# Three helices against a site of tryptophans and charges: minibinder mutations and their predicted effects

The target is a DUF2262 domain-containing protein from Tautonia, and the binder is a minibinder of 65 residues.

Target sequence: MSEHEAIDDPVLGRLRWDAVRGEWVFAFTVPSGKSVRVGITPEDSRLPLEHQGLTEIRDCVSWIVINEPSIRAFIADHMFEGWKSGWYDEEIDEVITKEGFQEAISMSGVSILEDRVATLYYNDAGLFGGHAIVLSVRGRGEHFIDEPQLWG

Starting binder sequence: VLTRAELRAAINSIRMSLTPLTPEERERVRAFAGDDYNPDPPPKGQDLSPEDRARLRELEEELAA

Structure prediction before any mutation:
Amino acid sequence: MSEHEAIDDPVLGRLRWDAVRGEWVFAFTVPSGKSVRVGITPEDSRLPLEHQGLTEIRDCVSWIVINEPSIRAFIADHMFEGWKSGWYDEEIDEVITKEGFQEAISMSGVSILEDRVATLYYNDAGLFGGHAIVLSVRGRGEHFIDEPQLWG
Amino acid sequence: VLTRAELRAAINSIRMSLTPLTPEERERVRAFAGDDYNPDPPPKGQDLSPEDRARLRELEEELAA
Repeated sequence: MSEHEAIDDPVLGRLRWDAVRGEWVFAFTVPSGKSVRVGITPEDSRLPLEHQGLTEIRDCVSWIVINEPSIRAFIADHMFEGWKSGWYDEEIDEVITKEGFQEAISMSGVSILEDRVATLYYNDAGLFGGHAIVLSVRGRGEHFIDEPQLWG
Repeated sequence: VLTRAELRAAINSIRMSLTPLTPEERERVRAFAGDDYNPDPPPKGQDLSPEDRARLRELEEELAA
């Protein structure tokens, strides 16, 4: 009966309820070794998480982990030239390649509002003045839902 | 073809790129973006680009259909 009791999931690990944010929280590690926070907002917080499509969430997270390098490349493909033209300041920034840009940013968070849509947060490594780089993806994604955006 | 949930996510993403975010929005973003998130930068993203405005209109029309 403990709809908010912590869950030990064989794929996702330990999930805990964050009552302040109204979400289930856990973390995973991408191949680079960085820890990524995941928040899952249930459709109905009064029901066990299993009603949120836990299999779909597992599939989504697995896809993100496996494809993180491709996701980062996609972000660089869309944002590197805009960074060079609009944010680069030769007095304070080092010259970097697109590959350097890609290696500098890192996934920091995932917000799952529905079982098949994930909002990915990337740390900008200071390249965009401390903004968050954000991208929405479909789990098991054959495509990105949108292009990367800066939130701030 | 995007689902309705996907359309809402894409619309929200463009809208959140507008400045300024509310304090509540900033704190939610900080929870996922980490401690280095500090959005007091130069005024970039104050206006939607023509491309972003056109894209937003397309998404909203599709959602309404």

The site poses a mixed chemical problem. Large aromatic side chains (Trp87, Tyr121 and Trp151 of the target) offer greasy surface to cover. Around them lie charges that need an answer: Arg37 and Arg138 are positive, Glu114 and Asp115 negative. Strands and loops also present backbone groups that can hydrogen-bond. A binder must cover the aromatics without leaving the charges unpaired or crowding the close contacts.

In the starting model, the binder's helix 1 faces Arg138 and Trp151, helix 2 lies over Tyr121 and its neighbors, and the loop that follows reaches toward Trp87. Every verdict on binding below is inferred from predicted structures; nothing has been measured.

Each mutant is compared with the baseline, the best design so far. A mutant predicted to be better becomes the new baseline; otherwise the baseline stays as it is.

## A5V with E6D

I'm deciding whether to order the A5V, E6D mutant, which changes two neighbors on helix 1. Does it bind the target better or worse than the baseline?

Prediction: Far worse; binding is expected to drop sharply.

In the baseline, Ala5 sits against the target's Glu114, while Glu6 pairs its charge with Arg138 and also touches Ile145. The model cannot place the mutant reliably, so no new contacts can be read. Val5 is bulkier than alanine and Asp6 is shorter than glutamate, so either change could plausibly be at fault. The pair alone cannot say which.

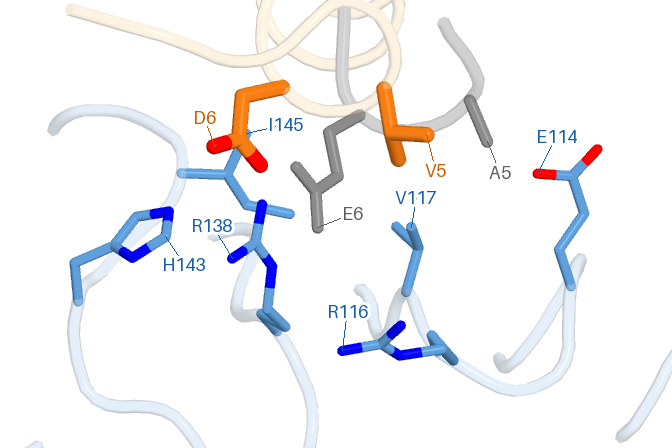
A5V and E6D laid onto the earlier design's pose, near the target's Glu114, Val117, Arg138 and Ile145, with old side chains gray, new ones orange and target residues blue. Throughout, dashed lines are the polar contacts of just the one model drawn; the text goes by what most predictions agree on, which may be fewer bonds.

## A31R with F32L

In terms of binding, is the A31R, F32L mutant, altered at two adjacent positions on helix 2, an improvement or a regression over the baseline?

Prediction: A regression, and a large one.

Ala31 rests on the target's Arg21. Phe32 is far busier: its ring covers Arg37, Gly39, Gly109, Val110, Ser111 and Tyr121, and its backbone hydrogen-bonds with Ser108 and Gly109. With both changes the predicted placement loses its reliability. Arginine is much larger than alanine and leucine lacks an aromatic ring, so crowding or lost coverage might explain the fall. The two effects are not separated here.

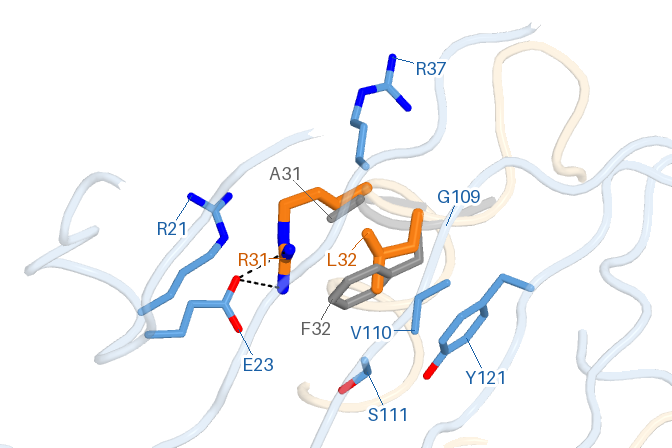
F32L and A31R beside the target's Arg21, Arg37, Val110 and Tyr121.

## D52N

Is the baseline improved by D52N, a single change on helix 3?

Prediction: It appears so; binding is expected to improve.

Asp52 makes only marginal contact with the target's Gln149, whereas Asn52 hydrogen-bonds to it. A likely reason is that a neutral amide of similar size suits a neutral glutamine better than a charged acid does. Two contacts also appear elsewhere: Ala10 touches the target's Asp146, and Arg55 forms a salt bridge with it. Asn52 is carried forward in the new baseline.

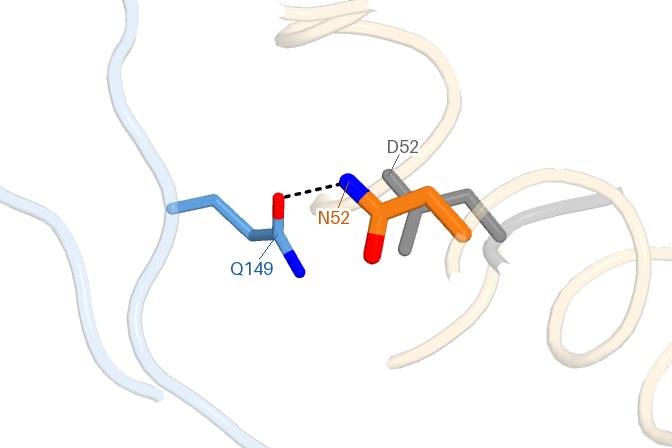
D52N beside the target's Gln149.

## A9V

Had A9V been chosen, on helix 1, would the binder hold onto the target more firmly?

Prediction: No, far less firmly.

Ala9 only grazes the target's Val117 and Ser136, yet the model loses its confident placement when valine takes over. The inference is one of size: there may be little spare room here, even for a modestly larger greasy side chain.

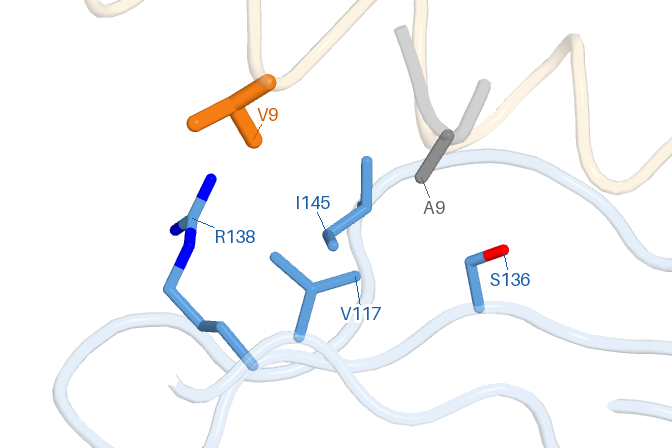
A9V laid onto the earlier design's pose, near the target's Val117, Ser136, Arg138 and Ile145.

## N52Q

I'm deciding whether to order the N52Q mutant, which revisits helix 3. Does it bind better or worse than the baseline?

Prediction: Worse; binding is expected to drop.

Asn52 hydrogen-bonds to the target's Gln149, but Gln52 hardly meets it. The binder's Ser17 also loses its hydrogen bond to the same residue. Glutamine carries the same amide group on a longer side chain, so length probably matters here as well as polarity.

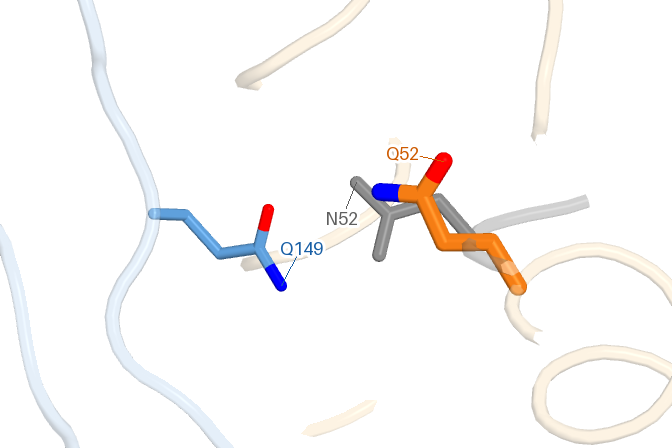
N52Q beside the target's Gln149.

## N52H

In terms of binding, is the N52H mutant an improvement or a regression over the baseline, which still carries Asn52?

Prediction: Neither; it is expected to perform on par.

His52 keeps the hydrogen bond to the target's Gln149. Histidine is polar and can hydrogen-bond, which probably lets it stand in for asparagine. With no clear gain, Asn52 stays.

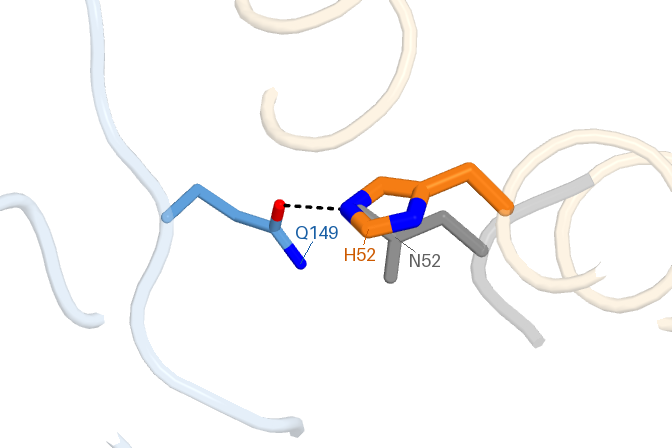
N52H beside the target's Gln149.

## A9I

Is the baseline improved by A9I, on helix 1?

Prediction: It appears not; binding is expected to worsen greatly.

The starting point is again an alanine that lightly touches the target's Val117 and Ser136. Isoleucine is larger still than valine, and the model again finds no placement it can trust. Both results fit the idea of a tight spot, though without a reliable pose the crowding itself is not seen.

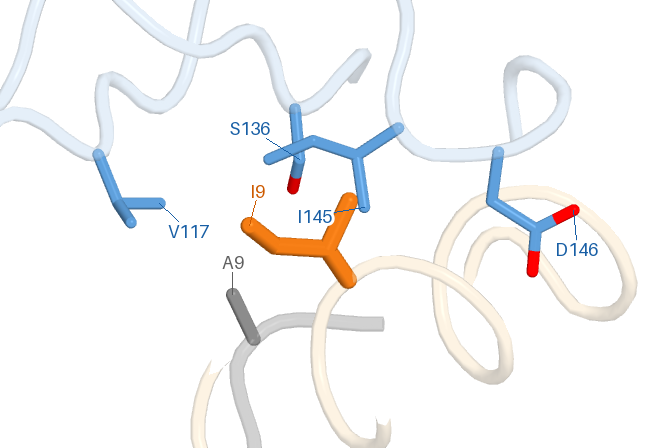
A9I laid onto the earlier design's pose, near the target's Val117, Ser136, Ile145 and Asp146.

## M16S with D47A

Had M16S and D47A been chosen together, one on helix 1 and one in the loop before helix 3, would the binder hold on more firmly?

Prediction: No, far less firmly.

Met16 lies against the target's Trp151, while Asp47 has no lasting contact with the target. The mutant has no dependable pose. Serine is small and polar, a poor replacement for methionine beside a tryptophan, so M16S is the likelier cause. That remains an inference, since neither mutation is tested alone.

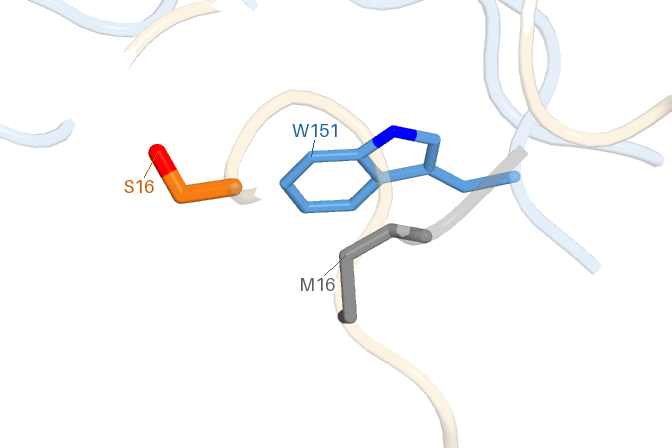
M16S laid onto the earlier design's pose, beside the target's Trp151.

## E6D

I'm deciding whether to order the E6D mutant, this time without a change at position 5. Does it bind better or worse than the baseline?

Prediction: Far worse; binding is expected to fall steeply.

Glu6 forms a salt bridge with the target's Arg138 and touches Ile145. Aspartate has the same charge, but the model can no longer settle the complex. Since charge is conserved, the shorter side chain is the natural suspect. This mutation is therefore enough to spoil the prediction by itself, although A5V may also have done harm in the earlier pair.

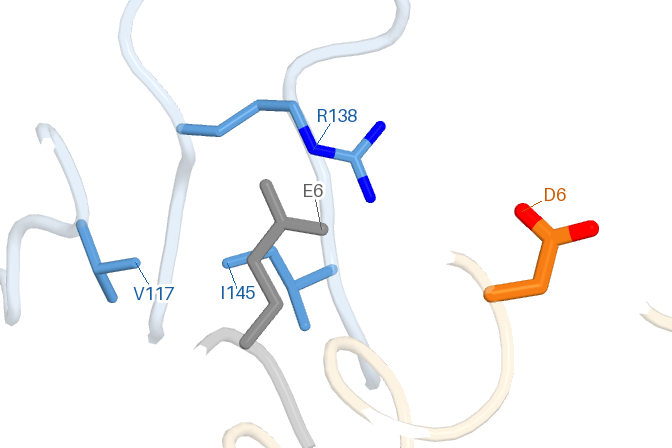
E6D laid onto the earlier design's pose, near the target's Val117, Arg138 and Ile145.

## P20N

In terms of binding, is the P20N mutant, changed in the loop between helices 1 and 2, an improvement or a regression over the baseline?

Prediction: Neither; binding is expected to stay about the same.

Pro20 scarcely meets the target's Gly152, and Asn20 has no steady contact at all, so there is little to lose. Elsewhere the changes run both ways. Val1 gains a backbone hydrogen bond to the target's Arg138, for example, while Ser17 no longer rests against Gln149.

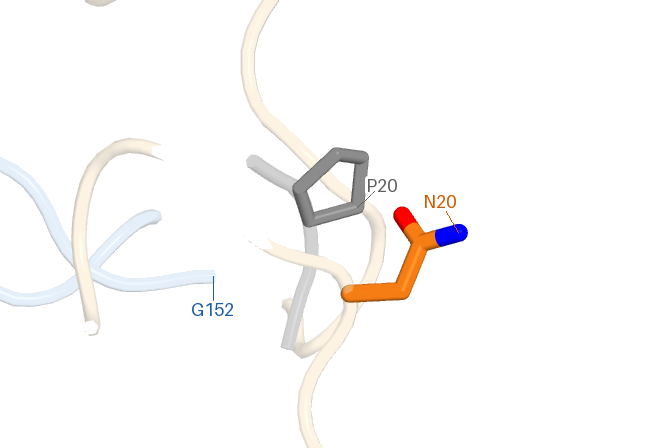
P20N beside the target's Gly152.

## F32L

Is the baseline improved by F32L on helix 2, now with Ala31 left alone?

Prediction: It appears not; no real change is expected.

Leu32 gives up contact with the target's Gly39 and Val110 but still covers Arg37, Gly109, Ser111 and Tyr121. The backbone hydrogen bonds with Ser108 and Gly109 also survive. Leucine is still large and greasy, which probably preserves enough coverage. This makes A31R the stronger suspect in the earlier pair, though that pair was tested before Asn52 joined the baseline.

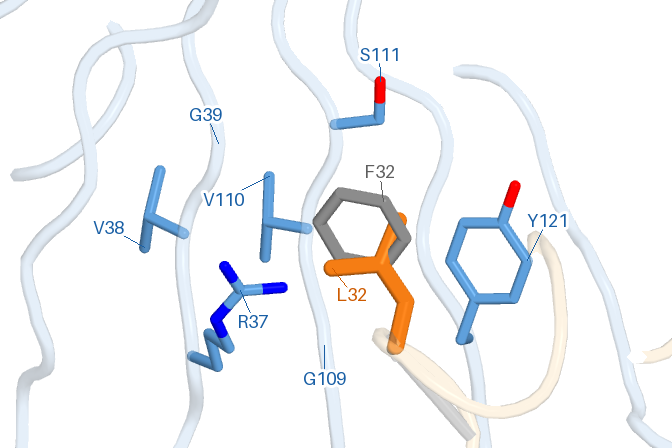
F32L near the target's Arg37, Gly39, Val110 and Tyr121.

## A5I

Had A5I been chosen, on helix 1, would the binder hold onto the target more firmly?

Prediction: No, far less firmly.

In the current baseline, Ala5 sits against the target's Asp115. With isoleucine there, confidence in the pose collapses. A bulky, greasy side chain is a doubtful partner for an acid, and it may also need more room than alanine leaves.

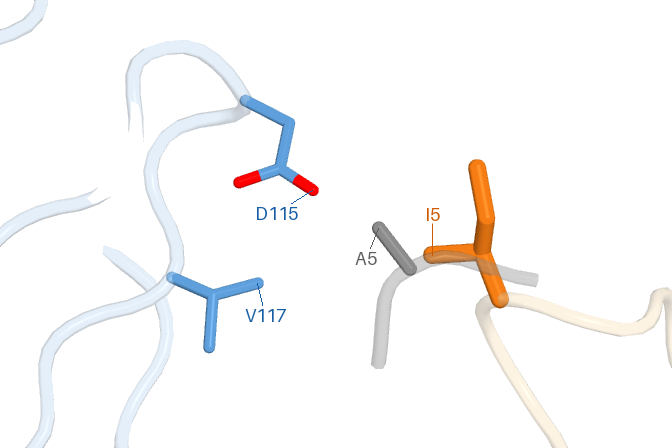
A5I laid onto the earlier design's pose, near the target's Asp115 and Val117.

## A5W

I'm deciding whether to order the A5W mutant, with an aromatic residue at the same helix 1 position. Does it bind better or worse than the baseline?

Prediction: Far worse; binding is expected to drop sharply.

Ala5 again gives up its place against the target's Asp115, and again no trustworthy arrangement emerges. Tryptophan is the largest side chain of all, so the result fits the same inference: position 5 seems to have little room for bulk.

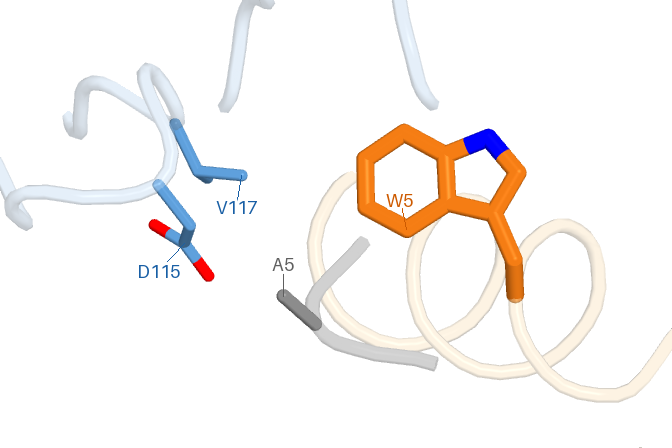
A5W laid onto the earlier design's pose, near the target's Asp115 and Val117.

## D40E with P42R

In terms of binding, is the D40E, P42R mutant, with two changes in the loop after helix 2, an improvement or a regression over the baseline?

Prediction: An improvement, and a large one.

Position 40 keeps its backbone-to-backbone hydrogen bond with the target's Gly129. Pro42 touches Trp87; Arg42 keeps that contact, adds His131, and hydrogen-bonds through its side chain to the backbone of Leu150. Arginine's long, polar side chain can plausibly do what proline cannot. Elsewhere, Arg26 gains a hydrogen bond to the backbone of the target's Gly152, while Asn38 loses its backbone bond with Gly130. Arg42 shows the clearer new contacts, but the two mutations came together and the credit cannot be divided. Both enter the baseline.

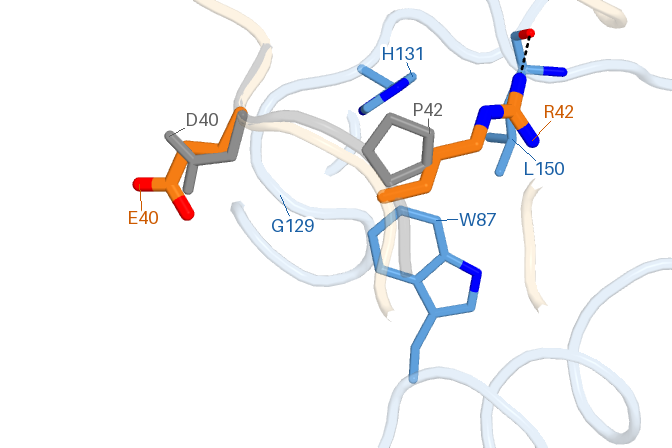
P42R and D40E near the target's Trp87, Gly129, His131 and Leu150.

## F32Y

Is the new baseline improved by F32Y, on helix 2?

Prediction: It appears not; binding is expected to hold level.

Tyr32 keeps every contact of Phe32 and adds a hydrogen bond to the target's Glu23. Meanwhile Val1 loses its backbone hydrogen bond to Arg138, and Ala10 regains contact with Asp146. The extra bond is sensible chemistry for a hydroxyl group near an acid, but it brings no clear predicted gain, and the contacts do not show why.

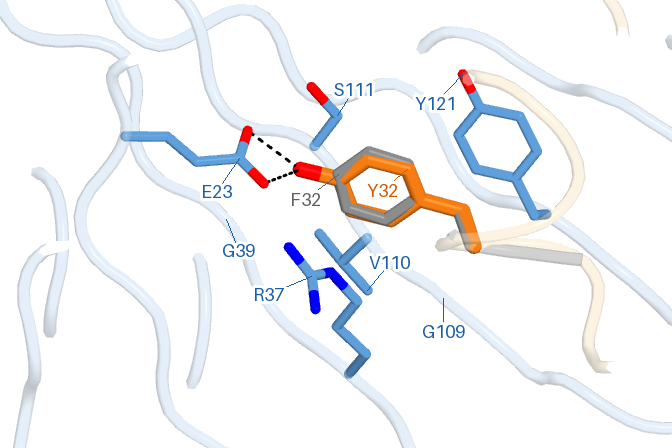
F32Y near the target's Glu23, Arg37, Val110 and Tyr121.

## E6D with R42N

Had E6D and R42N been chosen together, one on helix 1 and one in the loop after helix 2, would the binder hold on more firmly?

Prediction: No, far less firmly.

Glu6 pairs with the target's Arg138 and touches Val117 and Ile145. Arg42 covers Trp87 and His131 and bonds to the backbone of Leu150. The model gives the double mutant no reliable pose. E6D had the same effect alone on an earlier baseline, so it could account for the whole loss. Asparagine is shorter than arginine and uncharged, but its own share stays unknown.

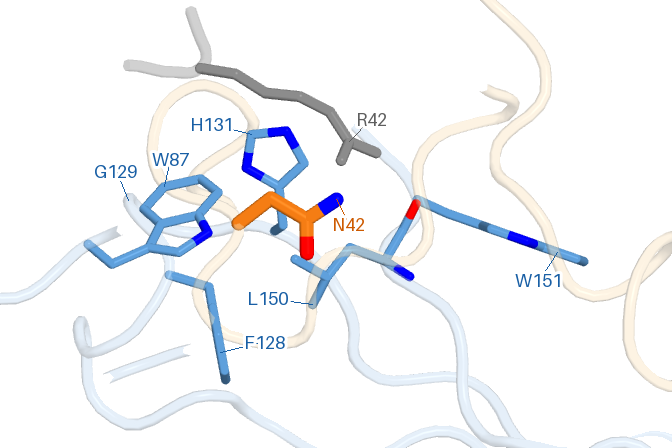
R42N laid onto the earlier design's pose, near the target's Trp87, Gly129, His131 and Leu150.

## S13E with A31E

I'm deciding whether to order the S13E, A31E mutant, which places an acid on each of helices 1 and 2. Does it bind better or worse than the baseline?

Prediction: Far worse; binding is expected to drop sharply.

Ser13 makes a backbone hydrogen bond to the target's Trp151, and Ala31 lightly touches Arg21 and Arg37. Neither contact can be followed into the mutant, whose placement is unreliable. Opposite charges should attract, so Glu31 near two arginines gives no obvious reason for failure. Added bulk at either position is possible, but the contacts do not settle it.

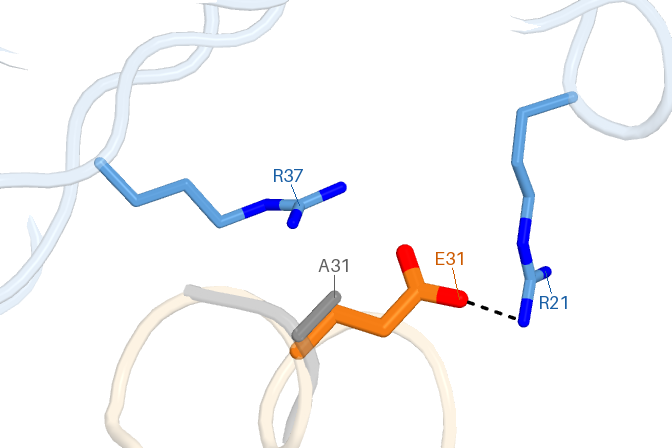
A31E beside the target's Arg21 and Arg37.

## The best design

The strongest prediction belongs to the baseline carrying D52N, D40E and P42R, which is expected to bind far better than the starting design.

Final binder sequence: VLTRAELRAAINSIRMSLTPLTPEERERVRAFAGDDYNPEPRPKGQDLSPENRARLRELEEELAA

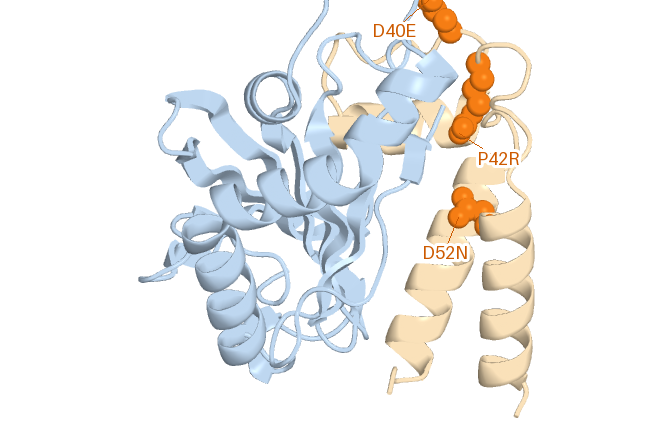
The whole final complex, with the target in pale blue, the binder in pale orange, and the side chains that differ from the start as orange spheres.

## What this target wants from a binder

The predictions favor a glutamate at position 6, facing the target's Arg138. Aspartate fails there even alone, so the right charge on a shorter side chain is not enough.

They favor small residues where helix 1 runs close to the target. Ala9 tolerates neither valine nor isoleucine, and Ala5 tolerates neither isoleucine nor tryptophan. Position 31 on helix 2 may be similar, but arginine and glutamate were each tried there only alongside another mutation.

Position 32 wants a large, mostly greasy side chain over the target's Arg37 and Tyr121; phenylalanine, leucine and tyrosine are predicted to serve about equally. Met16 probably matters against Trp151, though its loss was tested only in a pair.

At position 52, facing Gln149, asparagine or histidine is favored over aspartate or the longer glutamine. In the loop, Glu40 and Arg42 are favored as a pair, with Arg42 reaching Trp87, His131 and the backbone of Leu150. Pro20, by contrast, seems free to change.

Above all, the predictions advise against adding bulk at the tight alanines or shortening Glu6. They also suggest that one more hydrogen bond, like that of Tyr32, need not mean stronger predicted binding.